Student: The target is a 2Fe-2S ferredoxin-type domain-containing protein from Hymenobacteraceae.

Target sequence: MPNLVVQNLANRVVKVAQGQTLLKALQADYIDWMHACGAKGRCTTCRLVVVEGLQHFGPLTESEEKCRAKGRLNDNERLACQCTLTGGDAIGLVPEQTKLPHLTYTD

Starting minibinder: YLFLRRLERRLRREFRRIIADVPDEDLEREFRDFLEFLREVHEARRGEDRLELERYLEQKARMIMREIRAAAELLRRRARQ

Backbone model:
């Protein structure tokens, strides 16, 4: 079962089941994560910046491809509500723009 | 009811200002999805401390409107190309 490490949340380790989106895995560990469109993949508020392990993510979804085409999702970012881990562990961080005020970030 | 209606009215005014010069159907849909998200959270957490819930919803609204403004700016830059 792959692990996601959220670097700027004190290197919090989150287990991600096969086929489980990162958002679902984060929610299962009670980590609040921004997802203003209701996890429909229409906004980028749930984006994760991937520090390491980008090759371990499942394929881009149609939603993610559309966001990239519009310049709203960079090559090193995935939408947590859409993406999965299929090939191994990853390290990511919460972008500054979507940090929540009640959480403490370690960067 | 009254808090949510006032918030949505304010957000609609703000959204119309943001998109006035770069109308975009996808961005309109994103905004409608966000309003639906606010209603869903409000319904799901109706039994909680009202003031805390209202502050939470205000925080979420500020964050998404910041994202919508950034998206509108990208549209403006593309229109200049």
């Amino acid at each position: 079962m792959p692990n996601l490490v959220v670097q700027n949340l004190a290197n919090r380790v989150v287990k991600v089941a096969q086929g489980q989106t990162l958002l679902k895995a984060l929610q299962a560990d009670y980590i609040d994560w921004m997802h203003a469109c209701g996890a429909k993949g229409r906004c980028t508020t749930c984006r994760l910046v991937v520090v390491e392990g980008l090759q371990h993510f499942g394929p881009l979804t149609e939603s993610e491809e559309k966001c990239r085409a519009k310049g709203r999702l960079n090559d090193n970012e995935r939408l947590a509500c859409q993406c999965t881990l299929t090939g191994g562990d990853a390290i990511g961080l919460v972008p500054e723009q979507t940090k929540l005020p009640h959480l403490t970030y370690t960067d | 009811y009254l808090f949510l209606r006032r918030l949505e009215r304010r957000l609609r005014r703000e959204f119309r200002r943001i998109i006035a010069d770069v109308p975009d159907e996808d961005l309109e849909r994103e905004f409608r999805d966000f309003l639906e998200f606010l209603r869903e959270v409000h319904e799901a957490r109706r039994g909680e401390d009202r003031l805390e819930l209202e502050r939470y919803l205000e925080q979420k609204a500020r964050m998404i409107m910041r994202e919508i403004r950034a998206a509108a700016e990208l549209l403006r830059r593309r229109a200049r190309q």

Tutor: Every structure and outcome here comes from computational prediction, and nothing is measured in a lab.

Student: What do D26P and R78H do together?

Tutor: This variant is predicted to bind worse, so the starting design remains the template, the one that receives the next edit. There, binder Asp26 forms a salt bridge with target Lys70, and binder Arg78 hydrogen-bonds to the target backbone at Ala69 and Lys70. The variant cannot be placed reliably, so its contacts are unknown. Proline may disturb helix 2 and histidine may lack arginine's reach, but their effects can't be separated.

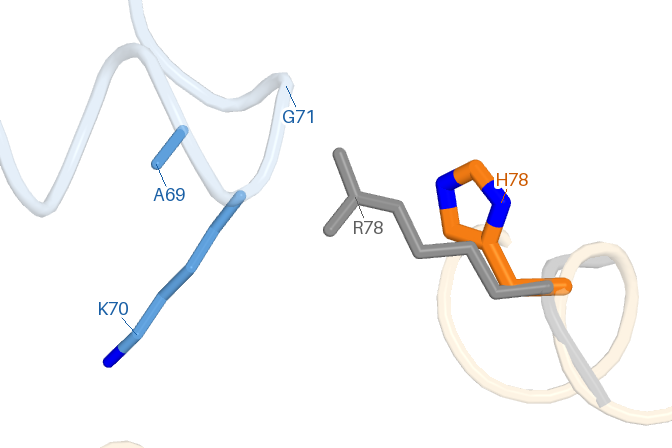
R78H, overlaid on the template's pose, with the old side chain gray, the new one orange, and target Ala69, Lys70 and Gly71 blue. In every panel, a dashed line is a polar contact in that particular model; the text goes by what most predictions agree on, which may be fewer bonds.

Student: What about L74S?

Tutor: The modelled interaction gets weaker. Leu74, on binder helix 3, only grazes target Lys70, Gly71 and Arg72, yet with serine no dependable binding arrangement emerges. Such light contacts hardly explain that, though leucine may help cover the interface's edge.

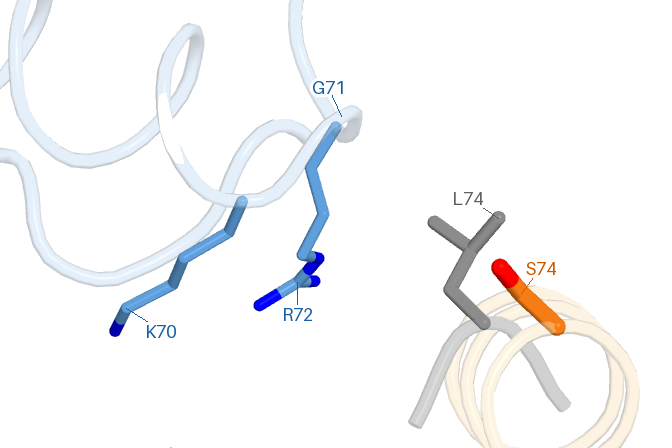
L74S beside target Lys70, Gly71 and Arg72.

Student: And M63I?

Tutor: Predicted binding is far better, and this variant becomes the template. Both side chains sit on helix 3 against target Met34, Thr98 and Leu100. Isoleucine is branched and less flexible, so it may fit this largely nonpolar patch more snugly. Elsewhere, binder Lys60 gains a salt bridge to target Asp32, while binder Glu36 loses its bridge to target Lys40.

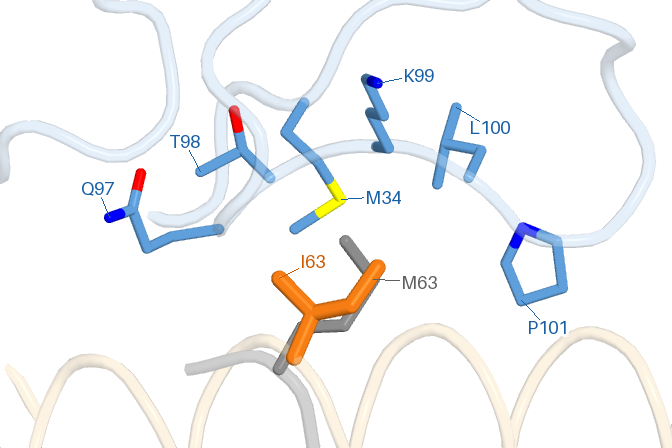
M63I among target residues including Met34, Thr98 and Leu100.

Student: How does E67Q with R78E fare?

Tutor: It is predicted to bind far worse. Binder Glu67 pairs with target Arg47; neutral glutamine loses that salt bridge, although it still rests on target Thr45 and hydrogen-bonds to Thr44. Binder Glu78 keeps none of arginine's hold on target Ala69 and Lys70. Either loss could matter, and neither edit is kept.

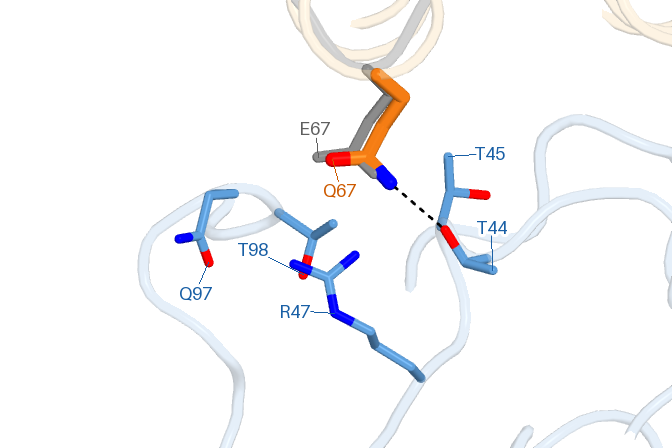
E67Q near target Thr44, Thr45 and Arg47.

Student: What happens with D26E and F37A?

Tutor: The pair weakens the modelled interaction. Binder Glu26 preserves the salt bridge to target Lys70. Binder Phe37, on helix 2, lies against target His35 and Ala36, whereas alanine scarcely reaches that loop. The bridge from binder Lys60 to target Asp32 also disappears. Lost aromatic packing is a plausible cause, but the edits aren't tested separately.

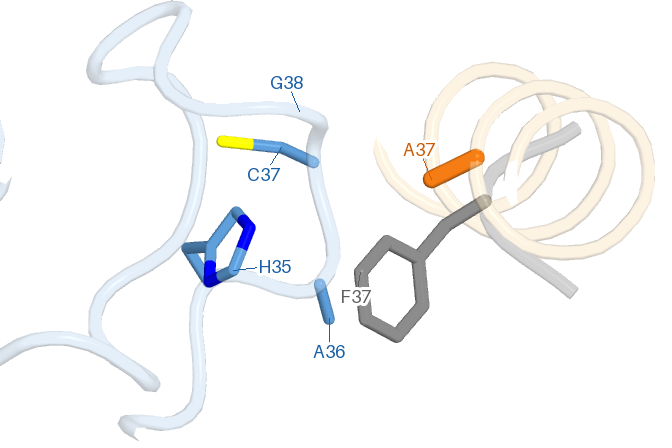
F37A beside target His35, Ala36, Cys37 and Gly38.

Student: What does L74K do?

Tutor: Binding is predicted to be worse. In the current template, binder Leu74 leans on target Arg72. Lysine instead contacts target Gly71 and hydrogen-bonds to its backbone, and binder Glu36 regains its bridge to target Lys40. Those gains apparently don't replace leucine's packing, and a positive charge near arginine may be unwelcome.

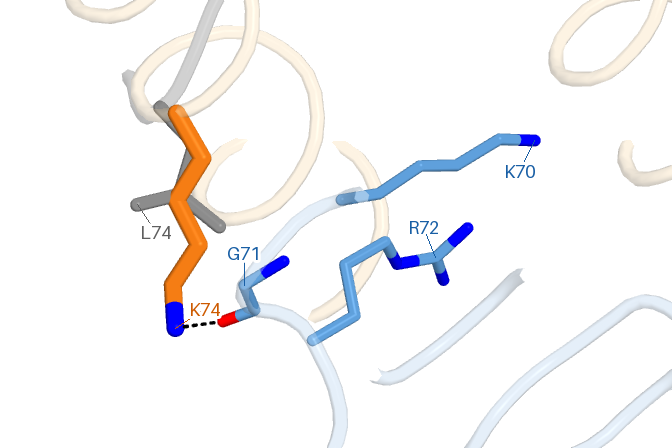
L74K with target Lys70, Gly71 and Arg72.

Student: And Y56M?

Tutor: The modelled interaction is about the same, so the template keeps tyrosine. Tyr56, on binder helix 3, hydrogen-bonds to target Asp32 and touches His102. Methionine retains only the His102 contact, which suggests that the hydrogen bond adds little.

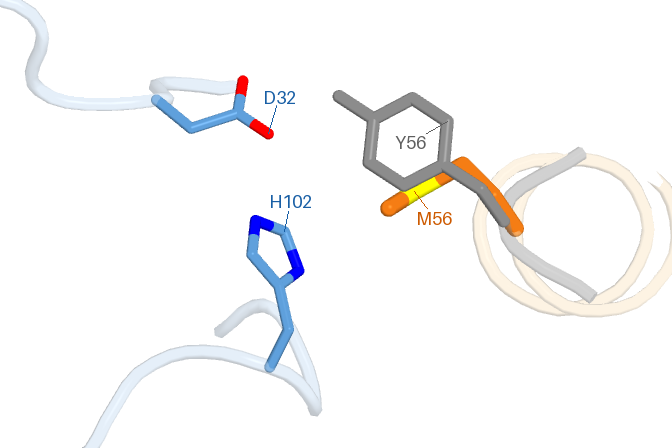
Y56M near target Asp32 and His102.

Student: How about L74A?

Tutor: This variant is predicted to bind far worse. Alanine gives up the packing against target Arg72 and finds no lasting contact of its own. Binder Arg78 also loses its hydrogen bond to the backbone of target Ala69, although binder Glu36 again pairs with target Lys40. Since serine and lysine also fall short, the position seems to favor nonpolar bulk.

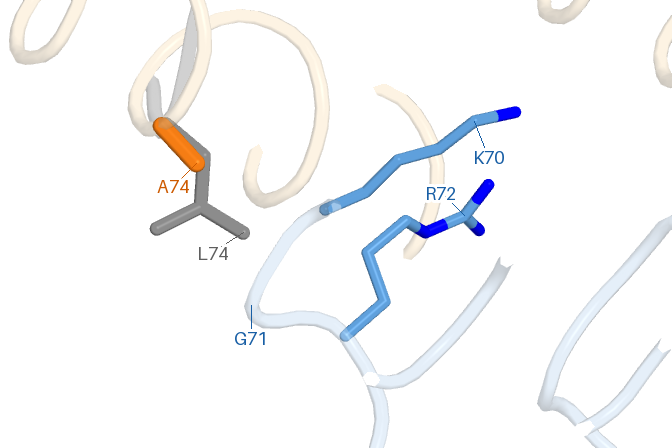
L74A alongside target Lys70, Gly71 and Arg72.

Student: What comes of E30D?

Tutor: The modelled interaction gets much weaker. Glu30, on binder helix 2, rests against target Cys43 and forms a salt bridge with Arg72. The aspartate variant has no trustworthy placement from which to read contacts. Its charge is the same but its side chain is a carbon shorter, so reach is probably important.

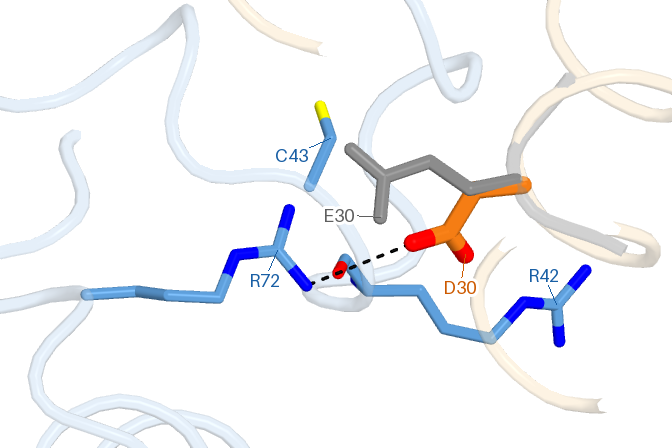
E30D near target Arg42, Cys43 and Arg72.

Student: And I63R?

Tutor: Far worse binding is predicted. Binder Ile63 nestles against target Met34, Thr98 and Leu100, while with arginine the binder's position becomes uncertain. Burying a long, charged side chain in that mostly nonpolar patch is likely to be costly.

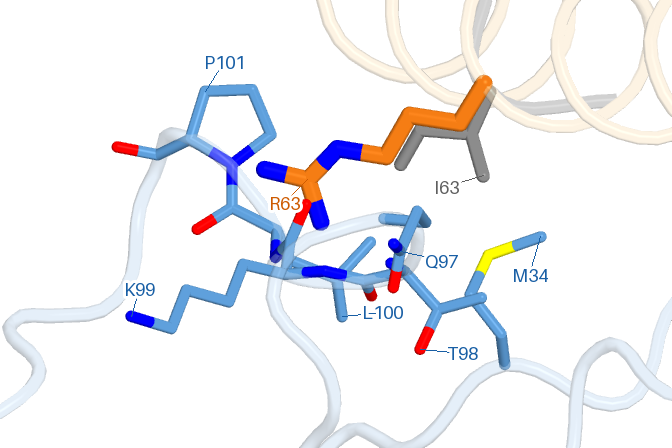
I63R, overlaid on the template's pose, with target residues including Met34, Thr98 and Leu100.

Student: What does F34H do?

Tutor: It makes the modelled interaction much stronger and joins M63I in the template. Phe34, on binder helix 2, contacts target Ala36 and Cys43. Histidine keeps that packing and adds a hydrogen bond to the Ala36 backbone. The likely advantage is a ring that fills similar space while offering the target loop's backbone a polar partner.

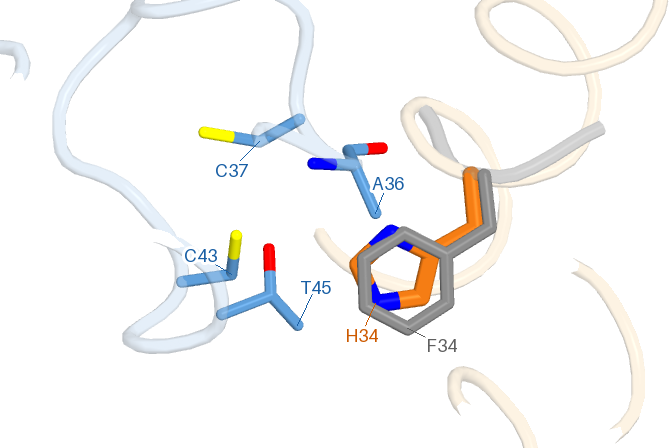
F34H among target Ala36, Cys37, Cys43 and Thr45.

Student: How do D33W and Q59W fare together?

Tutor: The variant is predicted to bind worse. Binder Asp33 forms salt bridges with target Lys40 and Arg42; tryptophan loses them and simply lies against Cys37 and Arg42. Binder Trp59 keeps glutamine's contact with target Pro101, adding Leu100 and a hydrogen bond to the Lys99 backbone.

Other contacts shift too: binder Ile64, Arg66 and Glu67 gain interactions, while binder Arg29 leaves target Arg42 and binder Lys60 loses its bridge to target Asp32. The lost charge pairs may outweigh the additions, but neither edit can be blamed alone.

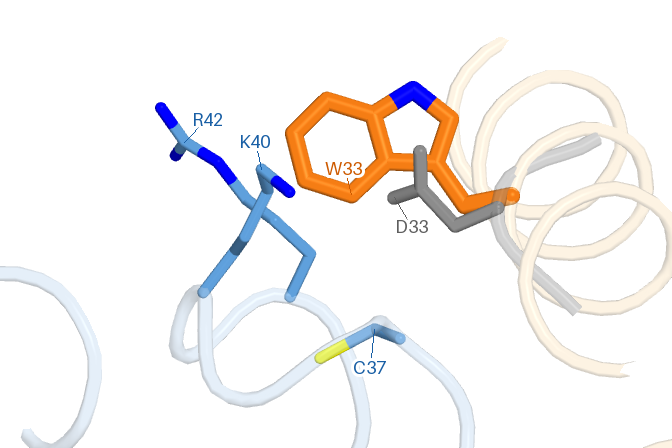
D33W beside target Cys37, Lys40 and Arg42.

Student: What about L57M?

Tutor: Predicted binding is essentially unchanged, and the template stays as it is. Neither side chain at this helix 3 position keeps in contact with the target, which probably explains the indifference.

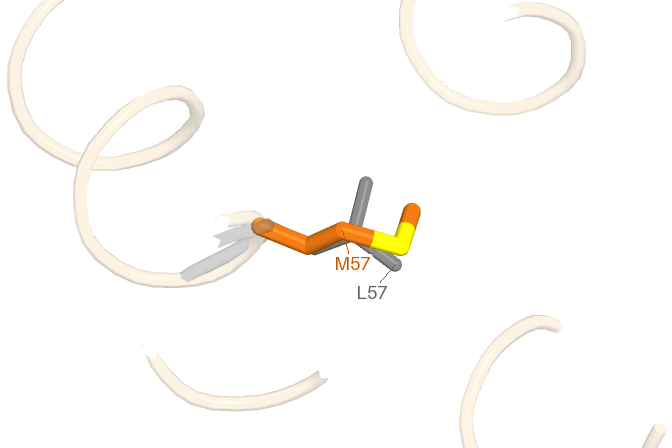
L57M, with no target residue near enough to draw.

Student: And I63A?

Tutor: The modelled interaction weakens sharply. In this template, binder Ile63 touches target Met34 and Thr98, but alanine reaches only Met34. New hydrogen bonds, from binder Arg66 to the target's Lys99 backbone and binder Glu67 to target Thr44, don't make up the difference. Taken with methionine and arginine, this suggests that the patch needs a compact hydrophobic residue large enough to fill it.

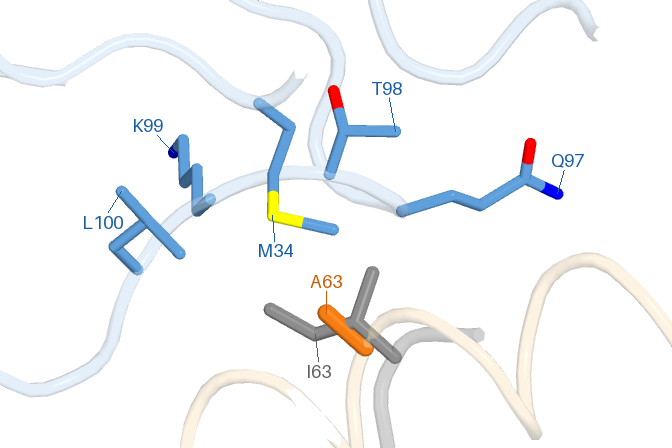
I63A with target residues including Met34, Thr98 and Lys99.

Student: What happens with H34E?

Tutor: It is predicted to bind worse, so histidine stays. Binder Glu34 still touches target Ala36 but loses the backbone hydrogen bond and the Cys43 contact, while binder Glu30 gains packing against target Arg42. Charged glutamate has neither a ring nor a side-chain hydrogen to donate, which may account for the decline.

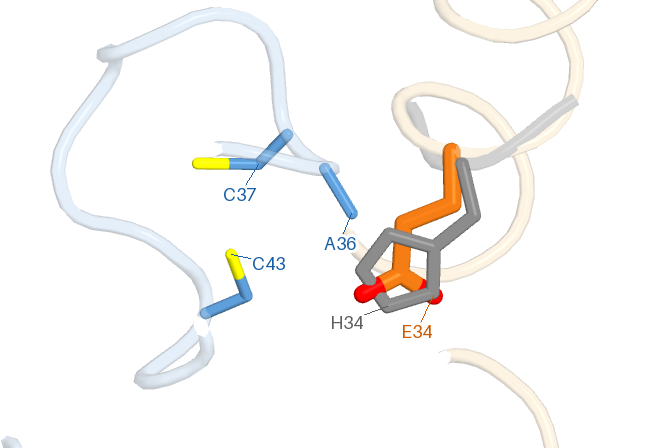
H34E near target Ala36, Cys37 and Cys43.

Student: How about Y1S with Q59A?

Tutor: The modelled interaction gets stronger, and both edits enter the template. Binder residue 1, in a loop, has no persistent target contact as tyrosine or serine. Binder Ala59 touches target Pro101, as glutamine does, and binder Arg66 gains packing against target Gln97. These small changes don't clearly explain the gain, and neither edit can take the credit alone.

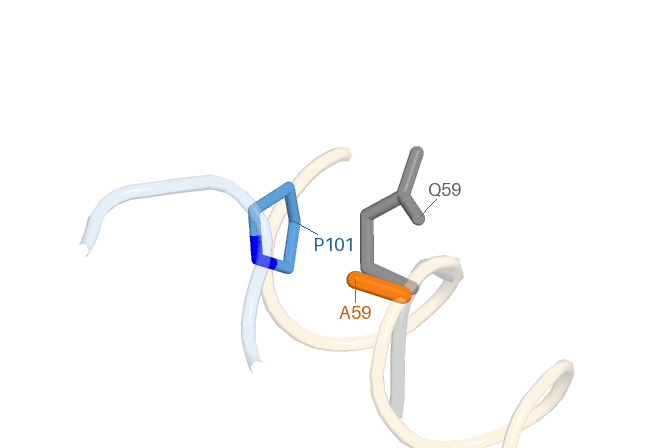
Q59A beside target Pro101.

Student: Which design ranks best overall?

Tutor: The one carrying Y1S, F34H, Q59A and M63I. It is predicted to bind far better than the start, with a confidently modelled interface.

Its sequence: SLFLRRLERRLRREFRRIIADVPDEDLEREFRDHLEFLREVHEARRGEDRLELERYLEAKARIIMREIRAAAELLRRRARQ

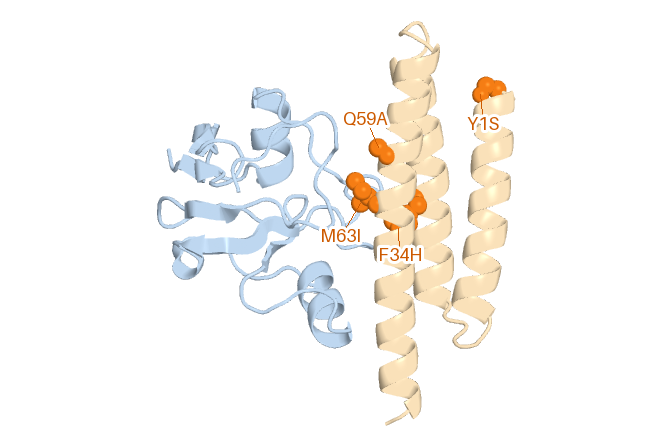
The whole final complex, with the target pale blue, the binder pale orange, and side chains that differ from the start as orange spheres.

Student: So what does this target want from a binder?

Tutor: The predictions favor closely fitting side chains on helices 2 and 3, set mostly against the target's loops. Single edits give the clearest evidence. They favor branched, hydrophobic Ile63 against target Met34 and Thr98, a hydrogen-bonding His34 ring at target Ala36, and both the reach of Glu30 and the nonpolar bulk of Leu74 at target Arg72.

Paired edits suggest, less firmly, keeping aromatic Phe37 against target His35 and Ala36, and acids opposite the target's positive charges: binder Asp26 at Lys70, Asp33 at Lys40 and Arg42, and Glu67 at Arg47. The role of binder Arg78 is unsettled, since it never changes alone and is not among the final contacts. Binder positions 56 and 57 tolerate methionine, and 59 can be small.

The predictions disfavor shrinking or charging binder positions 63 and 74, shortening Glu30, and exchanging His34 for glutamate. They also caution against trading well-fitted packing or salt bridges for extra contacts elsewhere.